The surface covered by the binder on D,D-heptose 1,7-bisphosphate phosphatase from Bacteroidota consisted largely of loops, edged by short stretches of helix. It presented a phenylalanine and several isoleucines among charged side chains and exposed backbone. All structures and outcomes described here were computed, and no affinity measurement supports any of them.

The target sequence was: MTKALFLDRDGVINFERGEYTYRSEDFILNIGIIDLLLHFQSAGYLIIIISNQGGISKGIYKKEDVENLHQVFINECNKNKIKITDFLYCPHYPDVENCLCRKPKSLMLEKAIAKYDINTTESLMIGDSQRDVECAESVGVKGILIKSNIIDSNILNLK

The starting design, a 69-residue minibinder, was: MNYKEIKKMVKMVNKMSGELPNQAEIGATLLENKEVGKKFLELVEKAEAGDKEAEKEAFEFLKKKFNLK

Co-folded model of the target and the binder:
């Protein structure tokens, strides 16, 4: 079985700006995120991004915009020899449509766990919202809550 | 600081990332300590305006503040 680091996108990977981020000029990596990803990759973790992208169902942006930002992030990671194993995102917003995948619902994590044969007790999820922690813990993954945009050095010392 | 200022500061630190250890601590301090964050931002804005030495000064500021080698 393999261990994984699950991460939220906005507020963890990229700077949470208080508005929808769907254009590449607004997608700014948080200070310290590259070092965090390198640390966990070197420790044998798969890196998997789990995000709610309800702006799609609200008509603010499209799936293609989200996937373009995933490619931007892949390119930045490649510069630093970081492999992103997968991206899973929920395009739904509750006021517009119901779904089974929007965090804190666990479907995206369940799919990743099954797809990559993940050991949940050796895995972590980092998010800047309590719904990320709730989502992770519902499937036996330790949830780590951070302050938006602040990559805390204590994360590197998790054991 | 407003988002526009934070974006400039974050971009400058990310530009230096291969040369800075302890980036999480640096990022937290720049975003949470008003005095340190403002001093760094002043150097970043000079660099964006074409001051060739300001980028070096920004890097040296971080090295001194965080005791980097």
């Amino acid at each position: 079985m393999t261990k994984a680091l699950f991460l939220d996108r906005d507020g963890v990977i990229n700077f949470e700006r208080g508005e929808y981020t769907y254009r590449s000029e607004d997608f700014i990596l948080n200070i310290g995120i590259i070092d965090l990803l390198l640390h966990f990759q070197s420790a044998g973790y798969l890196i998997i991004i789990i995000s709610n992208q309800g702006g799609i169902s609200k008509g603010i942006y499209k799936k293609e915009d989200v996937e373009n930002l995933h490619q931007v992030f892949i390119n930045e990671c490649n510069k630093n020899k970081i492999k992103i194993t997968d991206f899973l995102y929920c395009p739904h917003y509750p006021d517009v449509e119901n779904c089974l995948c929007r965090k804190p619902k666990s479907l995206m994590l369940e799919k990743a766990i099954a797809k990559y044969d993940i050991n949940t007790t050796e895995s972590l999820m980092i998010g800047d919202s309590q719904r990320d922690v709730e989502c992770a813990e519902s499937v036996g993954v330790k949830g780590i809550l951070i302050k938006s945009n602040i990559i805390d050095s204590n994360i590197l010392n998790l054991k | 600081m407003n988002y526009k200022e934070i974006k400039k500061m974050v971009k400058m630190v990310n530009k230096m990332s291969g040369e800075l250890p302890n980036q999480a601590e640096i990022g937290a301090t720049l975003l949470e300590n008003k005095e340190v964050g403002k001093k760094f931002l002043e150097l970043v804005e000079k660099a964006e305006a074409g001051d060739k030495e300001a980028e070096k000064e920004a890097f040296e500021f971080l090295k001194k503040k965080f005791n980097l080698k």

The binder's first helix lay along target F15, R17 and the stretch from E25 to I31, while its second helix reached target D35 and the segment from K147 to S153. Each step was compared with the baseline, the best design up to that point. Replacements always refer to the binder.

The first step, Y3→F/L30→F, was predicted to reduce affinity. Binder Y3, in the first helix, had rested against target F15 and R17, and L30, in the second, had only grazed target I31. The variant could not be placed reliably on the target. Either the missing tyrosine hydroxyl or the added bulk at position 30 might have been responsible, and the starting design remained the baseline.

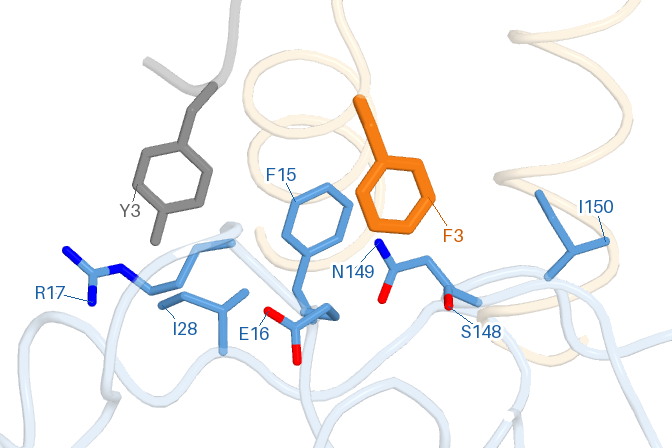
Y3→F, overlaid on the earlier pose near target F15, R17 and I28, with the old side chain in gray, the new one in orange and target residues in blue. Each close-up shows one of several predicted models, with close polar atoms joined by dashes; a bond that most other predictions lack is treated as absent in the text.

With Q23→A/E32→D in place, predicted binding was weaker than for the baseline. In the binder's second helix, Q23 had touched target D35, and E32 had formed a salt bridge with target K147 while lying against I150. Both replacements shortened a side chain and may have left these partners out of reach, although no dependable pose emerged to show it. Neither was kept.

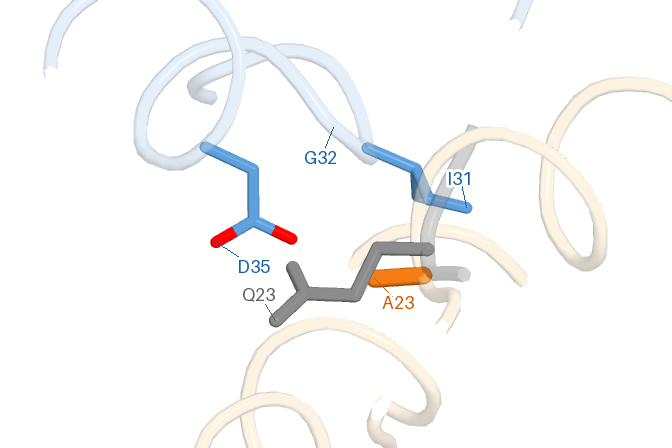
Q23→A with target I31, G32 and D35.

Owing to K11→E/L30→K, the modelled complex weakened, and the pair was dropped. Binder K11 had leaned on target I28, and L30 sat at the margin of target I31. The variant's position was uncertain. Plausibly, glutamate offered the isoleucine less hydrocarbon than lysine had, or a charge was unwelcome at position 30.

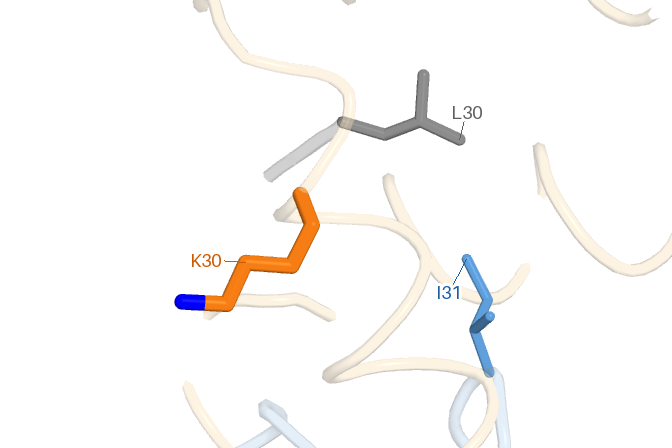
L30→K, overlaid on the earlier pose beside target I31.

When V10→M/S17→R was introduced, the binder became a far tighter predicted partner and was adopted as the baseline. Binder V10 had touched target I28 and I31; the longer, flexible methionine retained these and extended to F15 and N30. In the loop after the first helix, binder S17 had made no lasting contact, whereas arginine lay against target I34, formed a salt bridge with D35 and hydrogen-bonded to N80.

Elsewhere, binder Y3 gained a hydrogen bond to the backbone of target D26, binder Q23 reached target I31, and binder L31 reached target F15. Fuller hydrophobic packing and a new polar anchor both offered reasonable explanations, but their shares could not be separated.

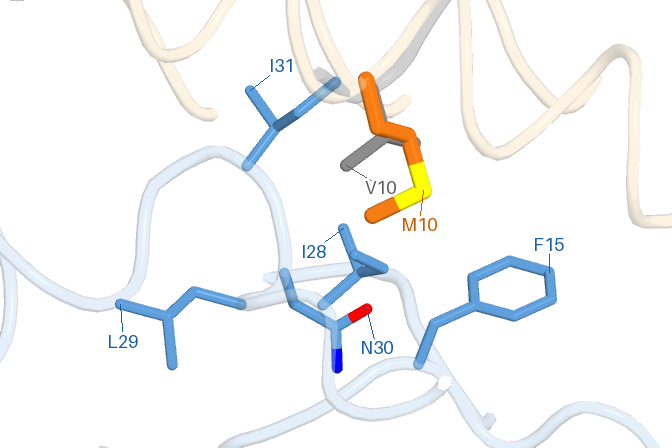
V10→M among target F15, I28, N30 and I31.

Y3→K rendered the binder much less adherent to the target in the prediction and was rejected. The tyrosine had combined ring contacts to target F15 and R17 with its hydrogen bond to the D26 backbone. With lysine, no reliable arrangement was found. Since this replacement was made alone, it suggested that a flexible, charged chain was a poor substitute for the polar-tipped aromatic ring.

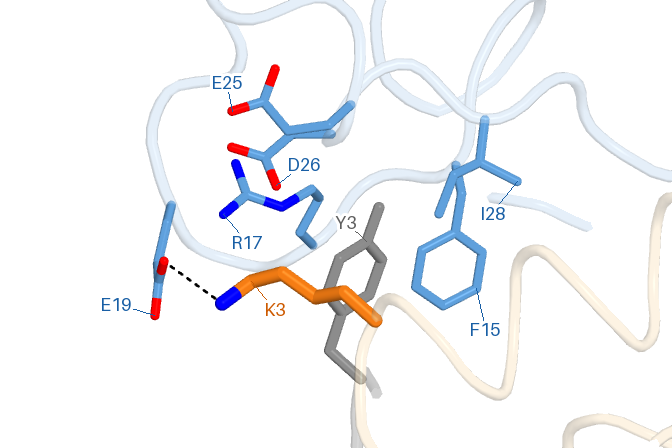
Y3→K near target F15, R17 and D26.

G37→A was computed to enhance affinity and was carried forward. Position 37, in the binder's third helix, made no sustained contact with the target as either residue, and the only change at the interface was that binder A24 lost touch with target I151. The contacts therefore did not explain the gain. Alanine favors helices more than glycine does, so it may have steadied the binder's own fold.

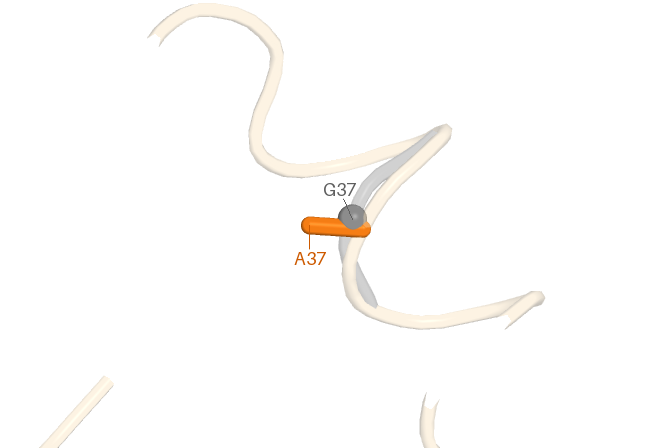
G37→A, with no target residue close enough to be drawn.

With N14→V in place, predicted binding fell far below the baseline, which was retained. Binder N14, late in the first helix, had hydrogen-bonded to the backbone of target L29. Valine has no side-chain group able to do so, and the variant had no well-defined pose. The bond may have helped to hold the helix in register with the target loop.

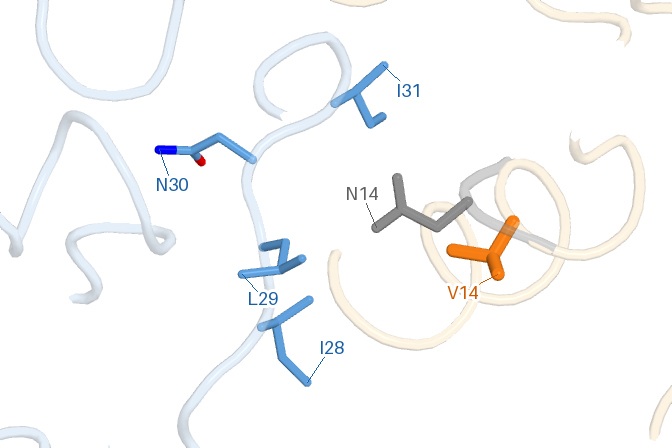
N14→V, overlaid on the earlier pose along target I28 to I31.

As a result of Q23→V/E32→Y, the modelled complex weakened greatly, and both replacements were discarded. Binder Q23 had lain against target I31 and D35, but the shorter valine merely brushed these and G32. Tyrosine at binder position 32 still touched target K147 and I150, yet had no negative charge to preserve the salt bridge. Binder A24 also lost target S153, consistent with a loosening of the second helix for which either replacement could have been responsible.

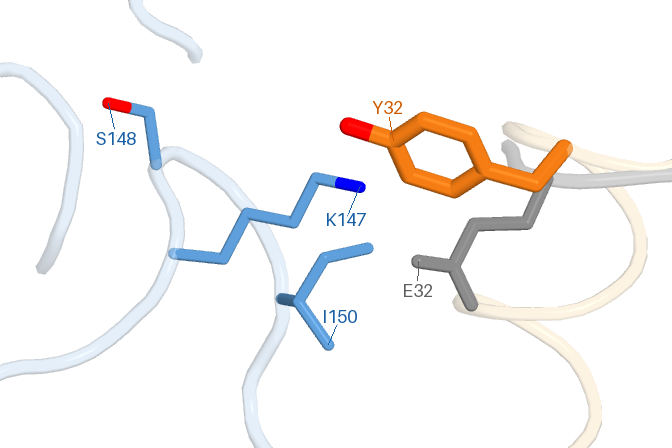
E32→Y beside target K147, S148 and I150.

Once K11→M/G27→P was engineered into the binder, it was expected to be a much looser partner, and the pair was not retained. Binder K11 had contacted target I28, and G27, within the second helix, had lain just at the edge of target I31. The variant could not be positioned with confidence. Proline tends to disrupt helices and was the more obvious suspect, although methionine was never tested alone.

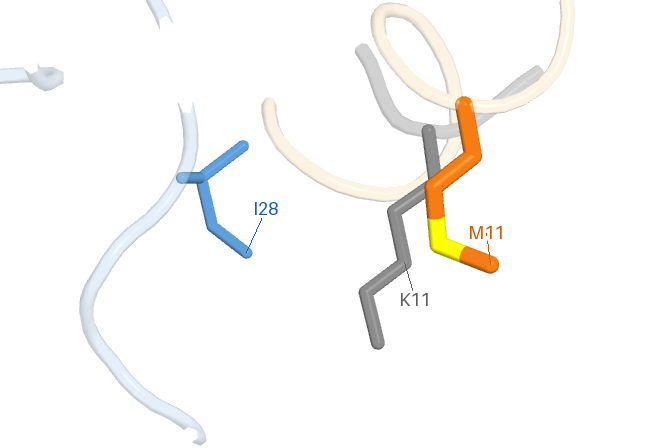
K11→M, overlaid on the earlier pose next to target I28.

N14→L left the binder far less attracted to the target in the model and was set aside. The leucine did find a hydrophobic partner in target I31, but the asparagine's hydrogen bond to the L29 backbone was gone, as was the contact of binder A24 with target S153. Together with the valine result, this implied that nonpolar packing could not compensate for the backbone bond, even beside a hydrophobic patch.

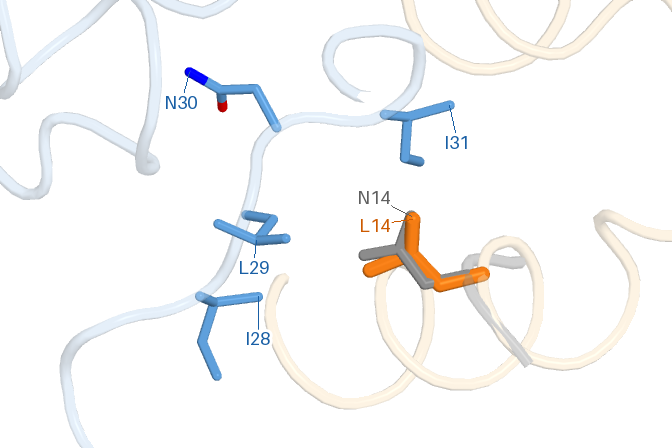
N14→L with target I28, L29, N30 and I31.

L31→V was predicted to reduce affinity sharply, so leucine stayed. From the second helix, binder L31 had spanned target F15, N149 and I150, linking loops that are distant in sequence. Valine reached only I150. Hydrophobic character alone was evidently insufficient, and the position appeared to need the length of leucine as well.

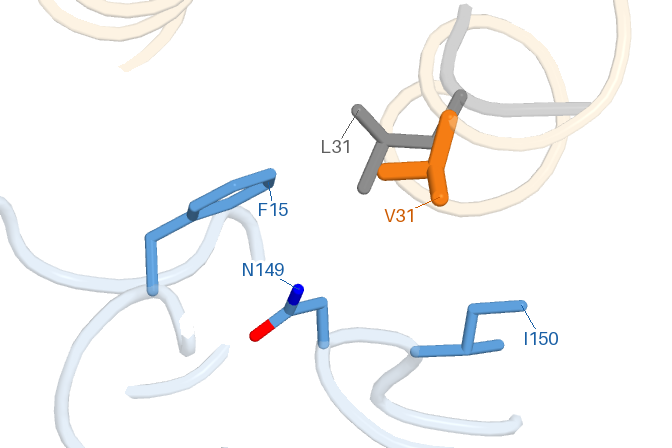
L31→V facing target F15, N149 and I150.

With L31→K/E32→K in place, computed binding was much weaker than for the baseline, which again stood. No trustworthy pose was obtained. In the earlier arrangement, one lysine would have brought a charge into the nonpolar site by target F15 and I150, and the other would have faced target K147 with a like charge where glutamate had formed a salt bridge. Either could have accounted for the loss.

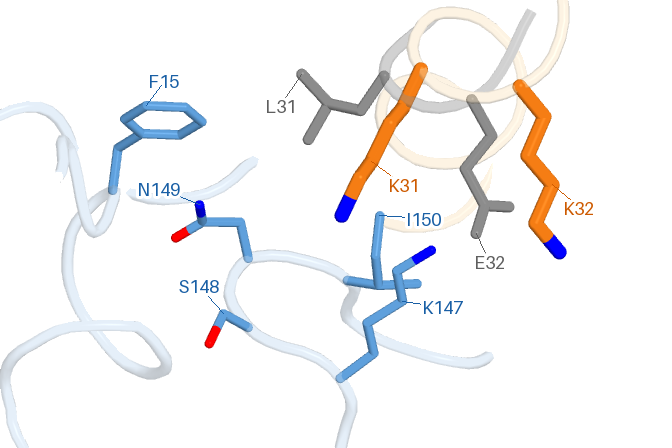
L31→K/E32→K, overlaid on the earlier pose near target F15, K147, N149 and I150.

Owing to Q23→M/K34→E, the modelled complex strengthened, and this variant became the baseline. Methionine at binder position 23 kept the glutamine's contact with target I31 and gave up that with D35. Position 34, in the binder's third helix, had no persistent target contact before or after. A long nonpolar chain may have suited the isoleucine better than an amide, or the charge reversal may have benefited the lysine-rich binder itself. No new contact accounted for the gain.

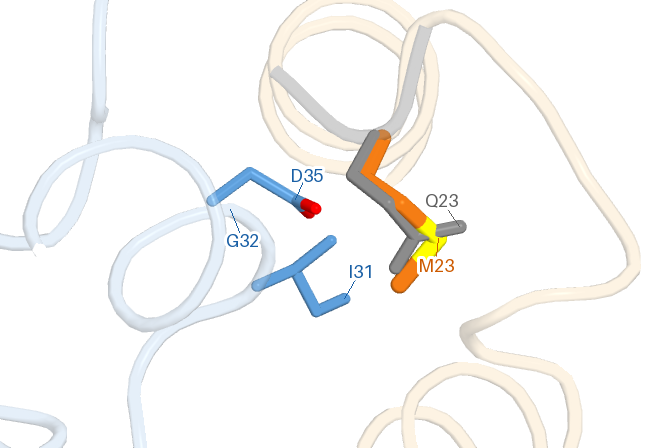
Q23→M with target I31, G32 and D35.

When N14→A/G27→Q was introduced, the binder became a far looser predicted partner, and the pair was abandoned. Alanine could not supply the hydrogen bond from binder position 14 to the target L29 backbone, and glutamine added bulk where binder G27 had skirted target I31. The pose was unresolved. The outcome agreed with the earlier replacements of N14, although crowding at position 27 may have contributed.

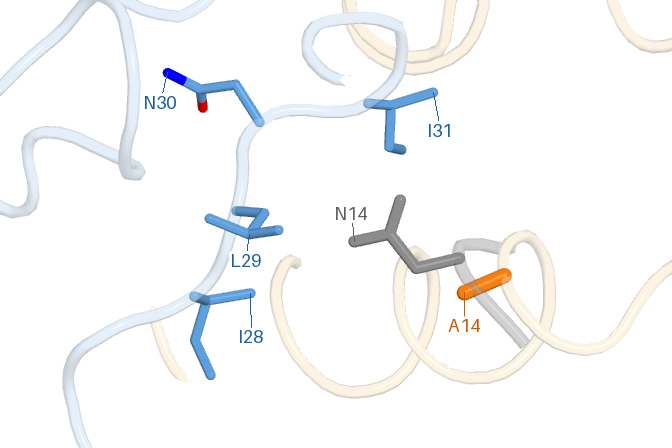
N14→A, overlaid on the earlier pose by target L29, N30 and I31.

Y3→R/A24→T made the binder adhere much less well in the prediction and was not adopted. Arginine at binder position 3 stayed against target R17, hydrogen-bonded to its backbone and formed a salt bridge with target E19, but gave up the tyrosine's contacts with F15 and D26. Threonine at binder position 24, in the second helix, added target G32 and I151 to the alanine's contact with S153. Meanwhile, binder L31 lost target F15. The new interactions apparently did not make up for those lost, particularly around the phenylalanine.

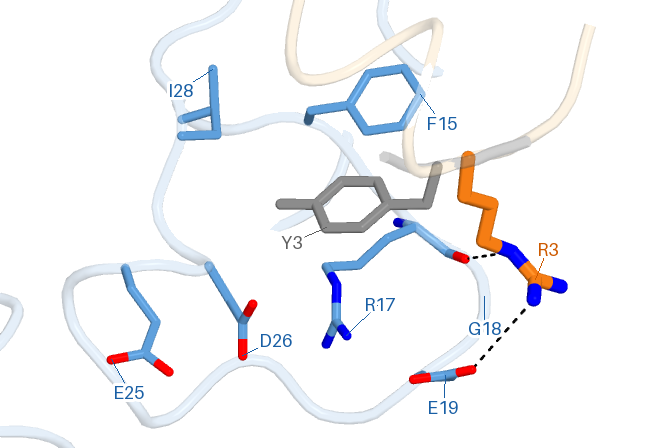
Y3→R among target F15, R17, E19 and D26.

Y3→K/M10→F was computed to lower affinity, leaving the baseline unchanged. Lysine at binder position 3 touched target F15 and R17 and bonded to the R17 backbone instead of that of D26. Phenylalanine at binder position 10 kept target F15, N30 and I31 but missed I28, which binder K11 also lost. The decline was smaller than for Y3→K alone, but the baselines differed, so a compensating effect of the phenylalanine could not be established.

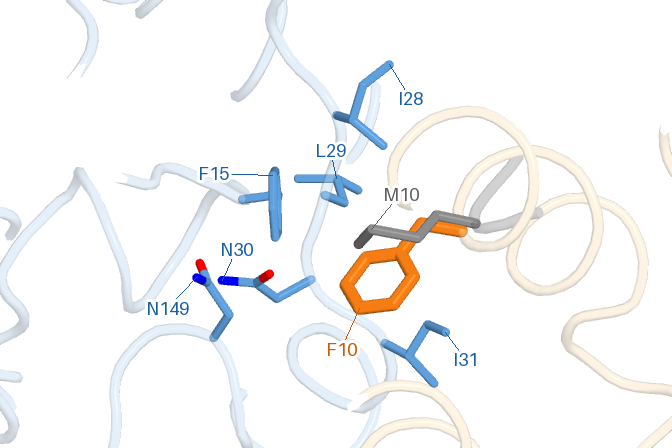
M10→F with target F15, I28, N30 and I31.

With I6→Y in place, predicted binding was far weaker than for the baseline, and isoleucine was kept. Binder I6, in the first helix, had touched only target F15. Tyrosine additionally reached target I28 and I31 and hydrogen-bonded to the I31 backbone, while binder Y3 gained target I28 and a bond to the E25 backbone. However, binder M10 lost target F15 and N30, and binder K11 lost target I28. The large ring seemed to have won its contacts by displacing better-fitted neighbors.

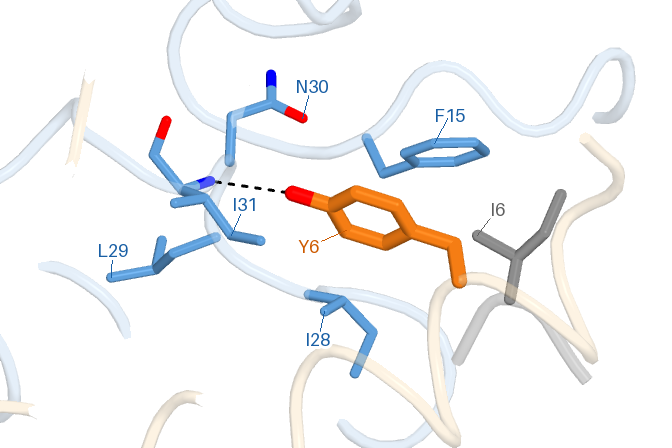
I6→Y against target F15, I28 and I31.

As a result of I6→V/A24→K, the modelled complex weakened greatly, and the variant was rejected. Valine at binder position 6 still touched target F15, though with a smaller side chain. Lysine at binder position 24 exchanged the alanine's contact with target S153 for I151, D152 and L156, without forming a salt bridge. Thinner packing on the phenylalanine or a poor fit for the long, charged chain could each have explained the result.

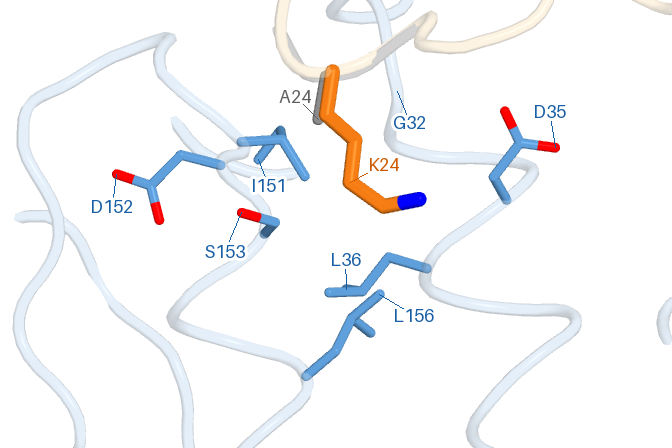
A24→K near target I151, D152, S153 and L156.

The best design overall thus carried V10→M/S17→R/Q23→M/K34→E/G37→A. It had a confidently modelled interface and was predicted to bind far better than the starting design.

Its sequence was: MNYKEIKKMMKMVNKMRGELPNMAEIGATLLENEEVAKKFLELVEKAEAGDKEAEKEAFEFLKKKFNLK

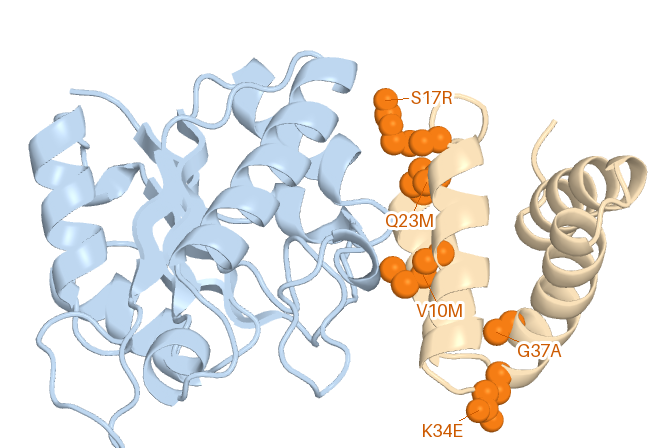
The whole final complex, with the target in pale blue, the binder in pale orange and side chains that differ from the start as orange spheres.

Taken together, the predictions favored a binder that covered target F15, I28 and I31 with well-fitted nonpolar side chains: isoleucine at position 6, methionine at 10 and 23, and a leucine at 31 long enough to join target F15 to N149 and I150. Around this core they favored tyrosine at binder position 3 and asparagine at 14, bonded to the backbones of target D26 and L29. The preferred charges were complementary, with binder R17 facing target D35 and binder E32 facing target K147, although neither was tested alone. Binder K7, paired with target D26, and V13, against target I31, also contributed contacts but were never varied. Away from the interface, alanine was preferred to glycine at binder position 37.

The predictions disfavored nonpolar substitutes for binder N14, a shorter side chain at 31, a bulky ring at 6 and basic residues at 3. Variants that enlarged binder A24 or G27, or altered K11, L30 or E32, also fared worse, though always in the company of another replacement. Additional contacts were not favored when they came at the expense of the backbone hydrogen bonds or the packing around target F15.